Interviewer: The target is elongation factor 1-beta from a DPANN group archaeon.

Target sequence: MTNILLTLKILPKHPEVDMEQLRKQTELIVDEFGAKLLKTEEEPMAFGLKALKIIVTFKEEDNPNVDILEEKLQALEMVSSTEVTDIRRAFG

Starting binder: SRRVSRMLNQYIEYFEMAIEEVRGMRSASEFEAARKAALAFLIANSEPLQRELAKLSPREVEGLRGKLERLRELIGEAFRLIEEKRRAAERQ

Computed backbone of the complex, before any changes:
Amino acid sequence: MTNILLTLKILPKHPEVDMEQLRKQTELIVDEFGAKLLKTEEEPMAFGLKALKIIVTFKEEDNPNVDILEEKLQALEMVSSTEVTDIRRAFG
Amino acid sequence: SRRVSRMLNQYIEYFEMAIEEVRGMRSASEFEAARKAALAFLIANSEPLQRELAKLSPREVEGLRGKLERLRELIGEAFRLIEEKRRAAERQ
């Protein structure tokens, strides 16, 4: 029984993006993808600009296409870019 | 200090010029390029500024408050203008 923990960093288009709305849109996409959103965190970057850092989990045996998740997140109007920053197995 | 004041002047001038350039732009592709350039500028200059600000006393930082406030105003103005012009261009 192995879960995958996927960490993504989501950069909004500009400092005045509504980060609560971005978080809610992200939650919907992760849920539609069939994964569980474990954690979200705003990471301050510059001059009022913040990134949204998320940790997503899913079963390794389900083997979902992570590229599709990233494509859907990148397609959000509020999003400039996304980056996968960590992938690891969680045993237990 | 003198170094941080010069950095802030340069950043203020950057956004003053960016606003003026955006006023002359007409197409959605130009506005998107301007948005990306402004965002890249913020990201590239955040750490250098924070590093220098951390060296200053509270009194020295207070002496820069006017410039810090001006810079924040200009950043907001630039992104709001870009978005306003982009939306207007898309409505045709």

Every structure and binding outcome discussed here is a computational prediction, not a measurement.

Is swapping the binder's Leu42 to Phe and Ile75 to Arg favourable for binding?

Designer: No, the pair is predicted to be very unfavourable. In the parent sequence, meaning the best design so far, Leu42 rests against the target's Pro15 and Ile75 against its Phe47. The candidate has no reliable bound position. Added bulk or a buried charge could disrupt these nonpolar contacts, but the two effects can't be separated.

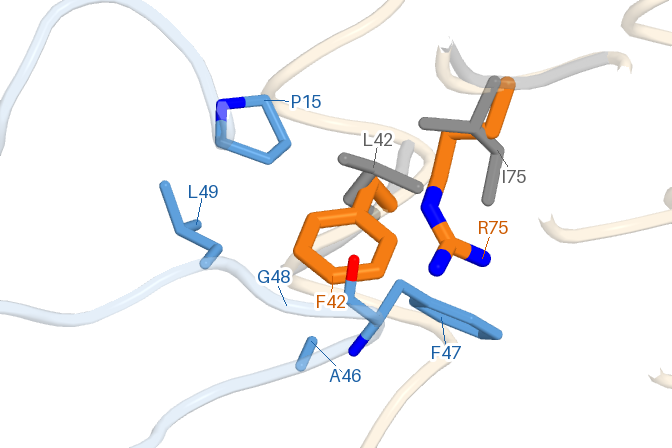
Leu42 to Phe and Ile75 to Arg, overlaid on the parent's pose, with old side chains gray, new ones orange and target residues, including Pro15 and Phe47, blue. The close-ups each come from a single predicted structure, whose polar contacts are dashed; only those that persist from model to model count as bonds in the text.

Interviewer: If a binder with Ile43 to Val were built, would it beat the parent sequence?

Designer: Probably not; they are predicted to be even, so the parent stays. Valine keeps isoleucine's contact with the target's Leu11 and trades its Leu49 for Met45, while binder Ser46 loses a hydrogen bond to the Met45 backbone. A slightly smaller hydrophobic side chain seems acceptable here.

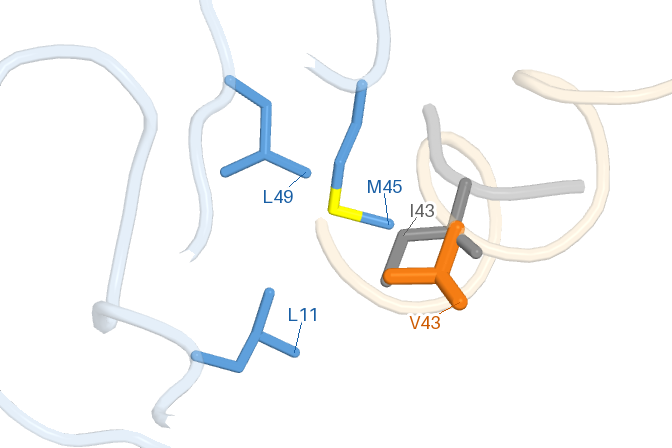
Ile43 to Val beside target Leu11, Met45 and Leu49.

Interviewer: After Leu42 to Gly and Ile43 to Phe, how well does the binder bind?

Designer: Far less well, by prediction. These second-helix residues originally touch the target's Pro15, Leu11 and Leu49, and no convincing complex forms once they change. Glycine removes packing and can destabilize a helix, while phenylalanine may crowd the site. Either could be responsible.

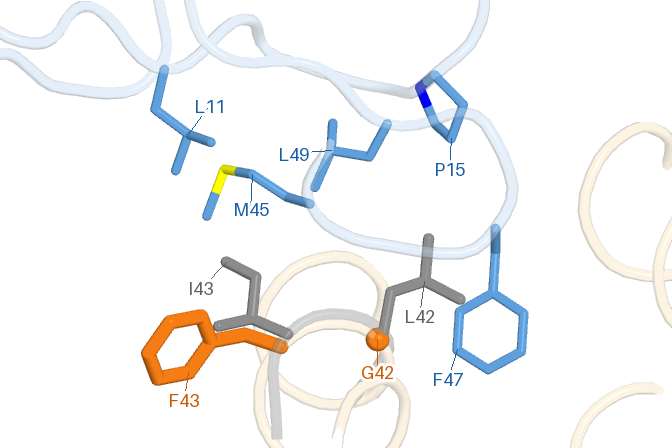
Leu42 to Gly and Ile43 to Phe, overlaid on the parent's pose near target Leu11, Pro15 and Leu49.

Interviewer: I'm tempted to drop Gln50 to Glu. Would I miss a better binder?

Designer: Yes, keep it; predicted binding improves. The glutamine, on the second helix, has no consistent partner. Glutamate lies against the target's Ala46 and hydrogen-bonds to its backbone, plausibly because a carboxylate is a good acceptor for a backbone NH. Binder Ser46 moves its hydrogen bond from target Met45 to Ala46, and binder Ile43 and Asn45 gain contacts with target Met45 and Phe47 respectively. This becomes the parent sequence.

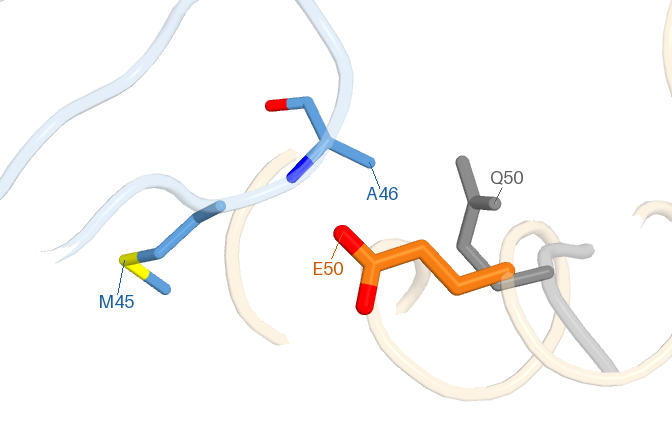
Gln50 to Glu beside target Met45 and Ala46.

Interviewer: Should the candidate with Leu68 to Tyr bind worse than that new parent?

Designer: No, it is expected to bind better. Leu68, on the third helix, makes no lasting contact, whereas tyrosine hydrogen-bonds to the backbone of the target's Phe47. Its longer reach and hydroxyl apparently give it a hold on this loop that leucine cannot offer. Tyr68 is carried forward.

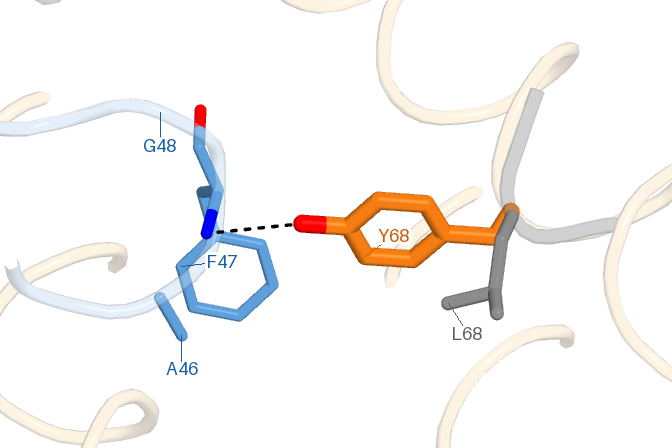
Leu68 to Tyr beside target Ala46, Phe47 and Gly48.

Interviewer: How does binding shift, if at all, with Gly76 to His in the binder?

Designer: It shifts sharply downward in the prediction. Glycine only grazes the target's Glu16, while histidine presses against it and forms a hydrogen bond. Binder Tyr68 also gains packing with target Phe47. But binder Asn45 loses Phe47, and binder Ser46 loses its contact with target Met45 and its bond to Ala46. In this candidate, those losses may outweigh the gains.

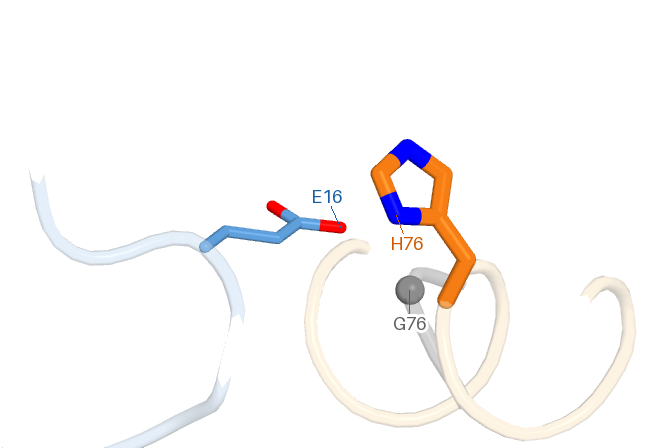
Gly76 to His beside target Glu16.

Interviewer: Is the binder's Leu42 to Phe favourable on its own?

Designer: No, it is modelled as strongly unfavourable. Leucine now touches both Pro15 and Phe47 of the target, and with phenylalanine no dependable binding arrangement emerges. The space between them may suit leucine's shape better than a rigid ring.

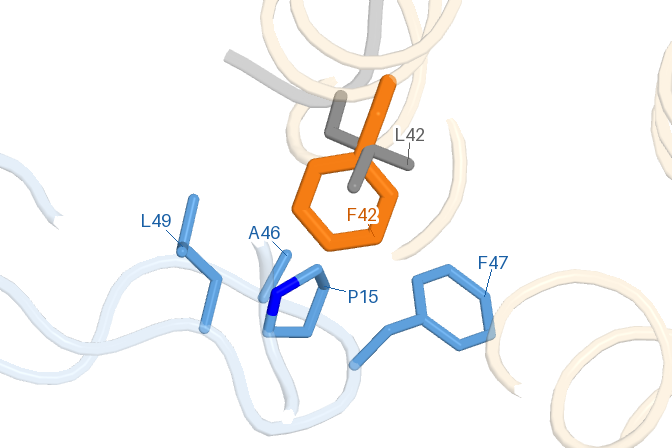
Leu42 to Phe near target Pro15, Ala46, Phe47 and Leu49.

Interviewer: Supposing the Tyr11 to Phe candidate were built, would it beat the parent sequence?

Designer: Probably not; its predicted binding falls short. Either ring, on the binder's first helix, meets the target's Phe47, but binder Ser46 loses contact with target Met45. The contacts don't explain why removing the hydroxyl has that effect.

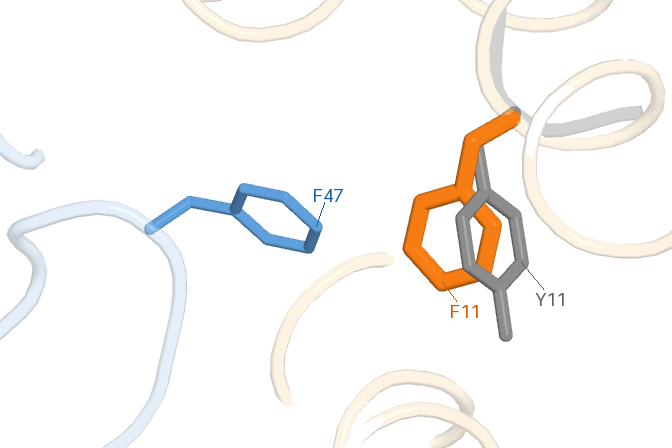
Tyr11 to Phe beside target Phe47.

Interviewer: With Leu39 to Ile and Arg86 to Leu, how well does the binder do?

Designer: It is expected to bind much less well. In the parent, Leu39 sits among the target's Leu11, Lys13 and Leu49, and Arg86 forms a salt bridge with its Glu77. The candidate cannot be placed with confidence. One swap alters branching and the other removes a charge, and neither can be blamed alone.

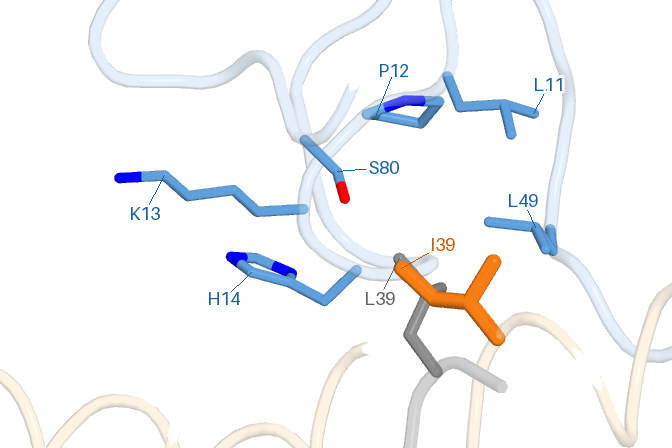
Leu39 to Ile near target Leu11, Lys13 and Leu49.

Interviewer: Would dropping the candidate with Ile43 to Val and Arg72 to Ile mean missing a better binder?

Designer: Yes, it is predicted to bind better, and both swaps join the parent sequence. Val43 preserves contacts with the target's Leu11 and Met45. Ile72, on the third helix, gives up arginine's hydrogen bond to the backbone of target Phe47 but still lies against that residue. A compact hydrophobic group may suit the ring better. Valine alone is neutral in the starting binder, which points to Ile72, though the background differs.

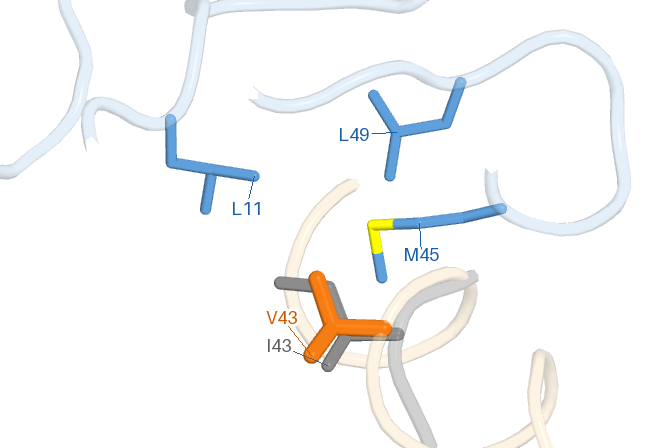
Ile43 to Val near target Leu11, Met45 and Leu49.

Interviewer: Should a binder with Arg86 to Lys bind worse than this parent?

Designer: No, about the same by prediction, so arginine stays. The salt bridge with the target's Glu77 disappears, and lysine ends up near the target's Lys13, another positive charge. That this costs so little suggests the bridge is not a major support.

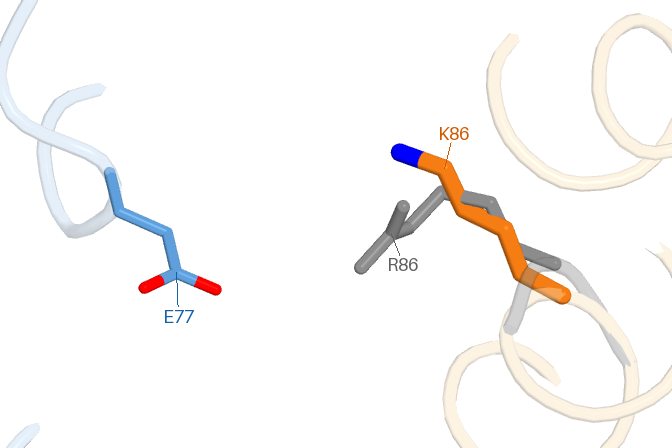
Arg86 to Lys with target Glu77.

Interviewer: Does binding shift with the binder's Phe31 to Leu?

Designer: Predicted binding hardly shifts, and the parent is retained. Neither side chain at this second-helix position keeps in touch with the target, which probably explains the indifference.

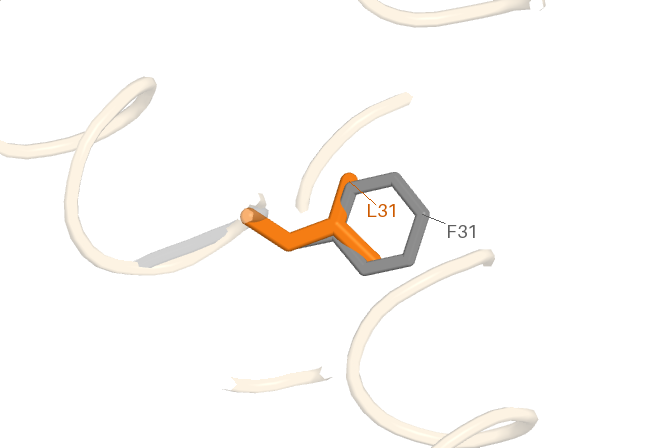
Phe31 to Leu, with no target residue close enough to be drawn.

Interviewer: Are Tyr14 to Phe and Gly76 to His together favourable for the binder?

Designer: They are neutral in the prediction, and neither is adopted. Position 14, on the first helix, has no stable target contact with either ring. His76 lies against the target's Glu16, which glycine just brushes, this time without the hydrogen bond or the losses elsewhere. So histidine isn't always harmful here, though I can't tell whether Phe14 or the changed parent makes the difference.

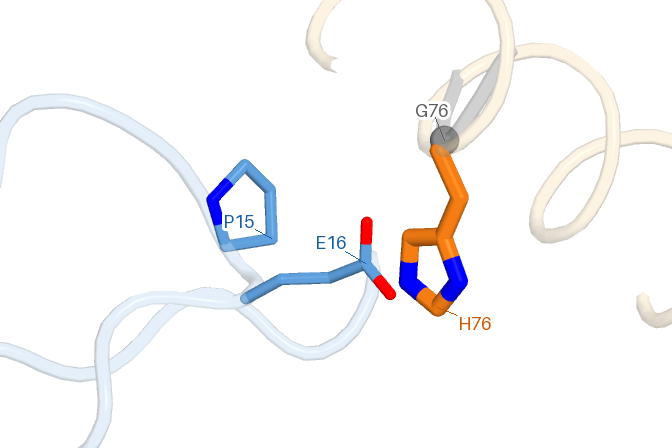
Gly76 to His near target Pro15 and Glu16.

Interviewer: If the Leu39 to Tyr candidate were made, would it outdo the parent sequence?

Designer: Probably not; it is predicted to fall far short. Tyrosine keeps the target's Leu11 and Leu49 but loses its Lys13. Along the same helix, binder Leu42 exchanges target Pro15 for Leu49, binder Val43 loses target Leu11, and binder Ser46 loses target Met45. The larger ring seems to disturb the fit of its neighbours.

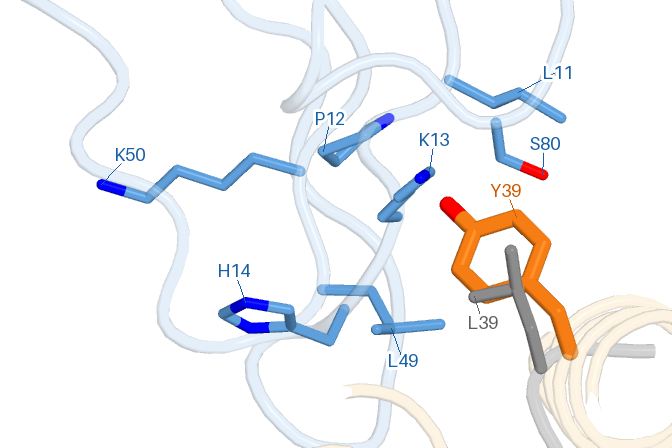
Leu39 to Tyr near target Leu11, Lys13 and Leu49.

Interviewer: After Phe79 to Val, how well does the binder hold the target?

Designer: Much less well, according to the prediction. Phe79, on the third helix, covers the target's His14 and Pro15, and with valine there is no trustworthy complex. Aromatic rings stack well against proline and histidine, and valine is probably too short to substitute.

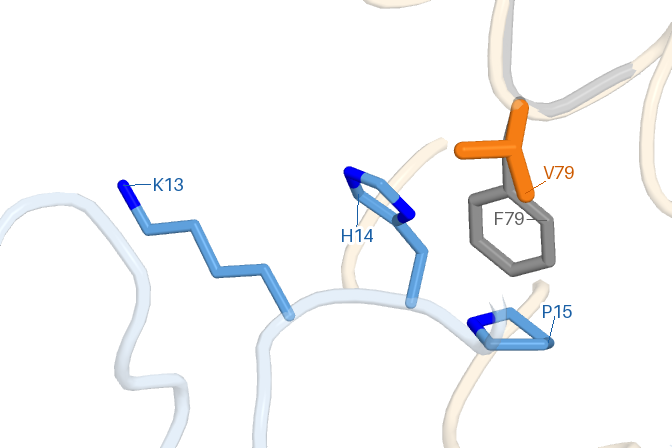
Phe79 to Val, overlaid on the parent's pose near target Lys13, His14 and Pro15.

Interviewer: I'm inclined to leave out Arg35 to Thr. Would I lose a better binder?

Designer: No, drop it; computed binding declines steeply. Arg35, on the second helix, lies along the target's Lys13 and hydrogen-bonds to its backbone. Threonine scarcely reaches that residue, and binder Val43 loses target Leu11 too. Arginine's length and hydrogen-bonding tip appear to matter, even beside another positive residue.

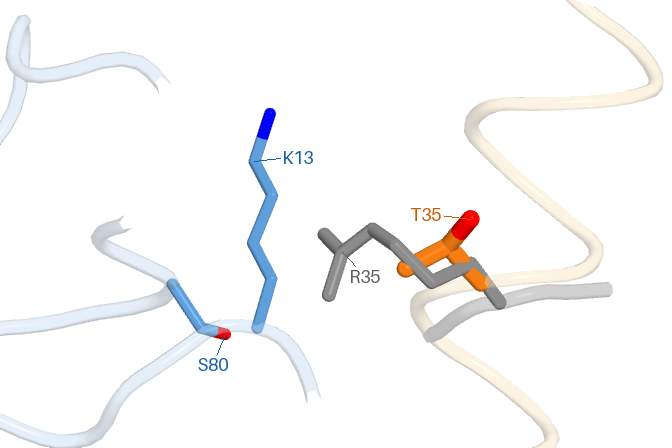
Arg35 to Thr near target Lys13 and Ser80.

Interviewer: Should the Ile75 to Tyr candidate bind worse than the parent sequence?

Designer: Yes, it is predicted to be far worse. Ile75 spans the target's Pro15 and Phe47, and the tyrosine version has no well-defined place on the target. A big ring with a polar tip likely fits this nonpolar space poorly.

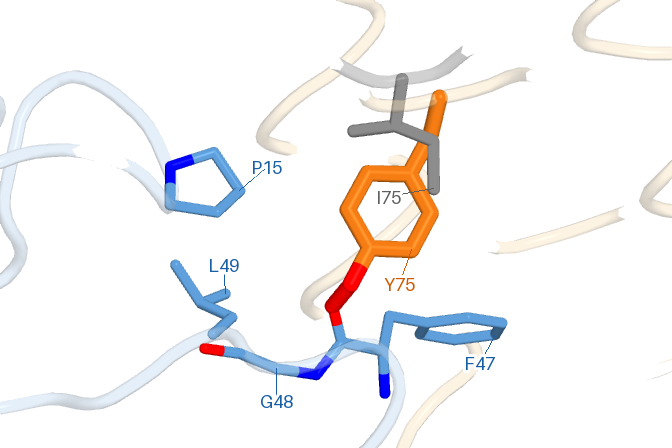
Ile75 to Tyr near target Pro15, Phe47, Gly48 and Leu49.

Interviewer: Which way, if any, does binding move with the binder's Leu42 to Trp?

Designer: It is modelled to move far downward. Leucine's fit against the target's Pro15 and Phe47 gives way to an uncertain placement of the binder. As with phenylalanine, more hydrophobic surface apparently cannot make up for a mismatch in shape.

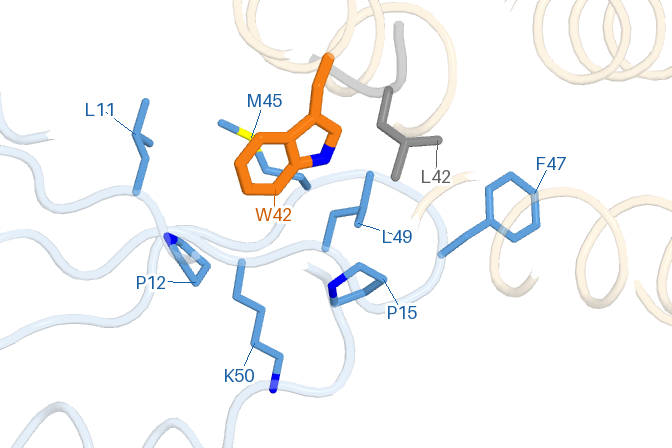
Leu42 to Trp near target Leu11, Pro15, Phe47 and Leu49.

Interviewer: Which design comes out best overall?

Designer: The one carrying Ile43 to Val, Gln50 to Glu, Leu68 to Tyr and Arg72 to Ile. It is predicted to bind far better than the starting binder, with a confidently modelled interface.

Final binder: SRRVSRMLNQYIEYFEMAIEEVRGMRSASEFEAARKAALAFLVANSEPLERELAKLSPREVEGLRGKYERLIELIGEAFRLIEEKRRAAERQ

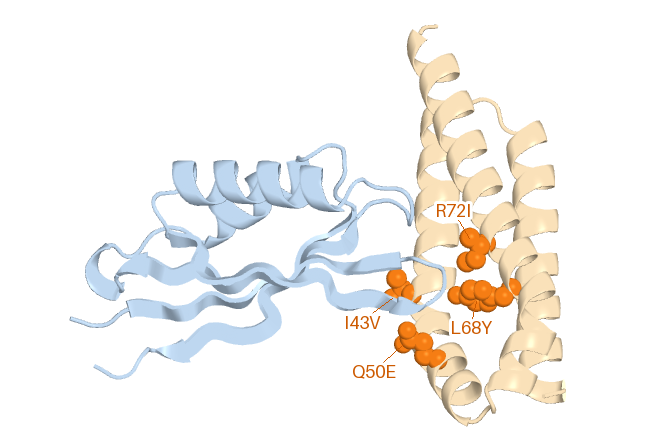
The whole final complex, with the target pale blue, the binder pale orange and side chains that differ from the start as orange spheres.

Interviewer: What does this target want from a binder?

Designer: The predictions favour closely fitted hydrophobic packing around two target loops. The target's Phe47 is surrounded by binder Tyr11, Leu42, Asn45, Leu49, Leu71, Ile72 and Ile75. Its Pro15 meets binder Leu42, Ile75 and the aromatic Phe79, while binder Leu39 and Val43 cover its Leu11 on a nearby strand. Moderately sized aliphatic side chains suit binder positions 39, 42, 43 and 75, and probably 72.

They also favour polar side chains that reach the target's backbone: binder Arg35 to target Lys13, binder Ser46 and Glu50 to target Ala46, and binder Tyr68 to target Phe47. Positions 50 and 68 show the predicted value of giving an unengaged residue such a bond. Binder positions 31 and 86 tolerate leucine and lysine respectively, while histidine at 76 depends on context.

On the binder, the predictions argue against aromatic bulk at 39, 42 or 75, against shortening Arg35 or Phe79, and against removing the hydroxyl of Tyr11.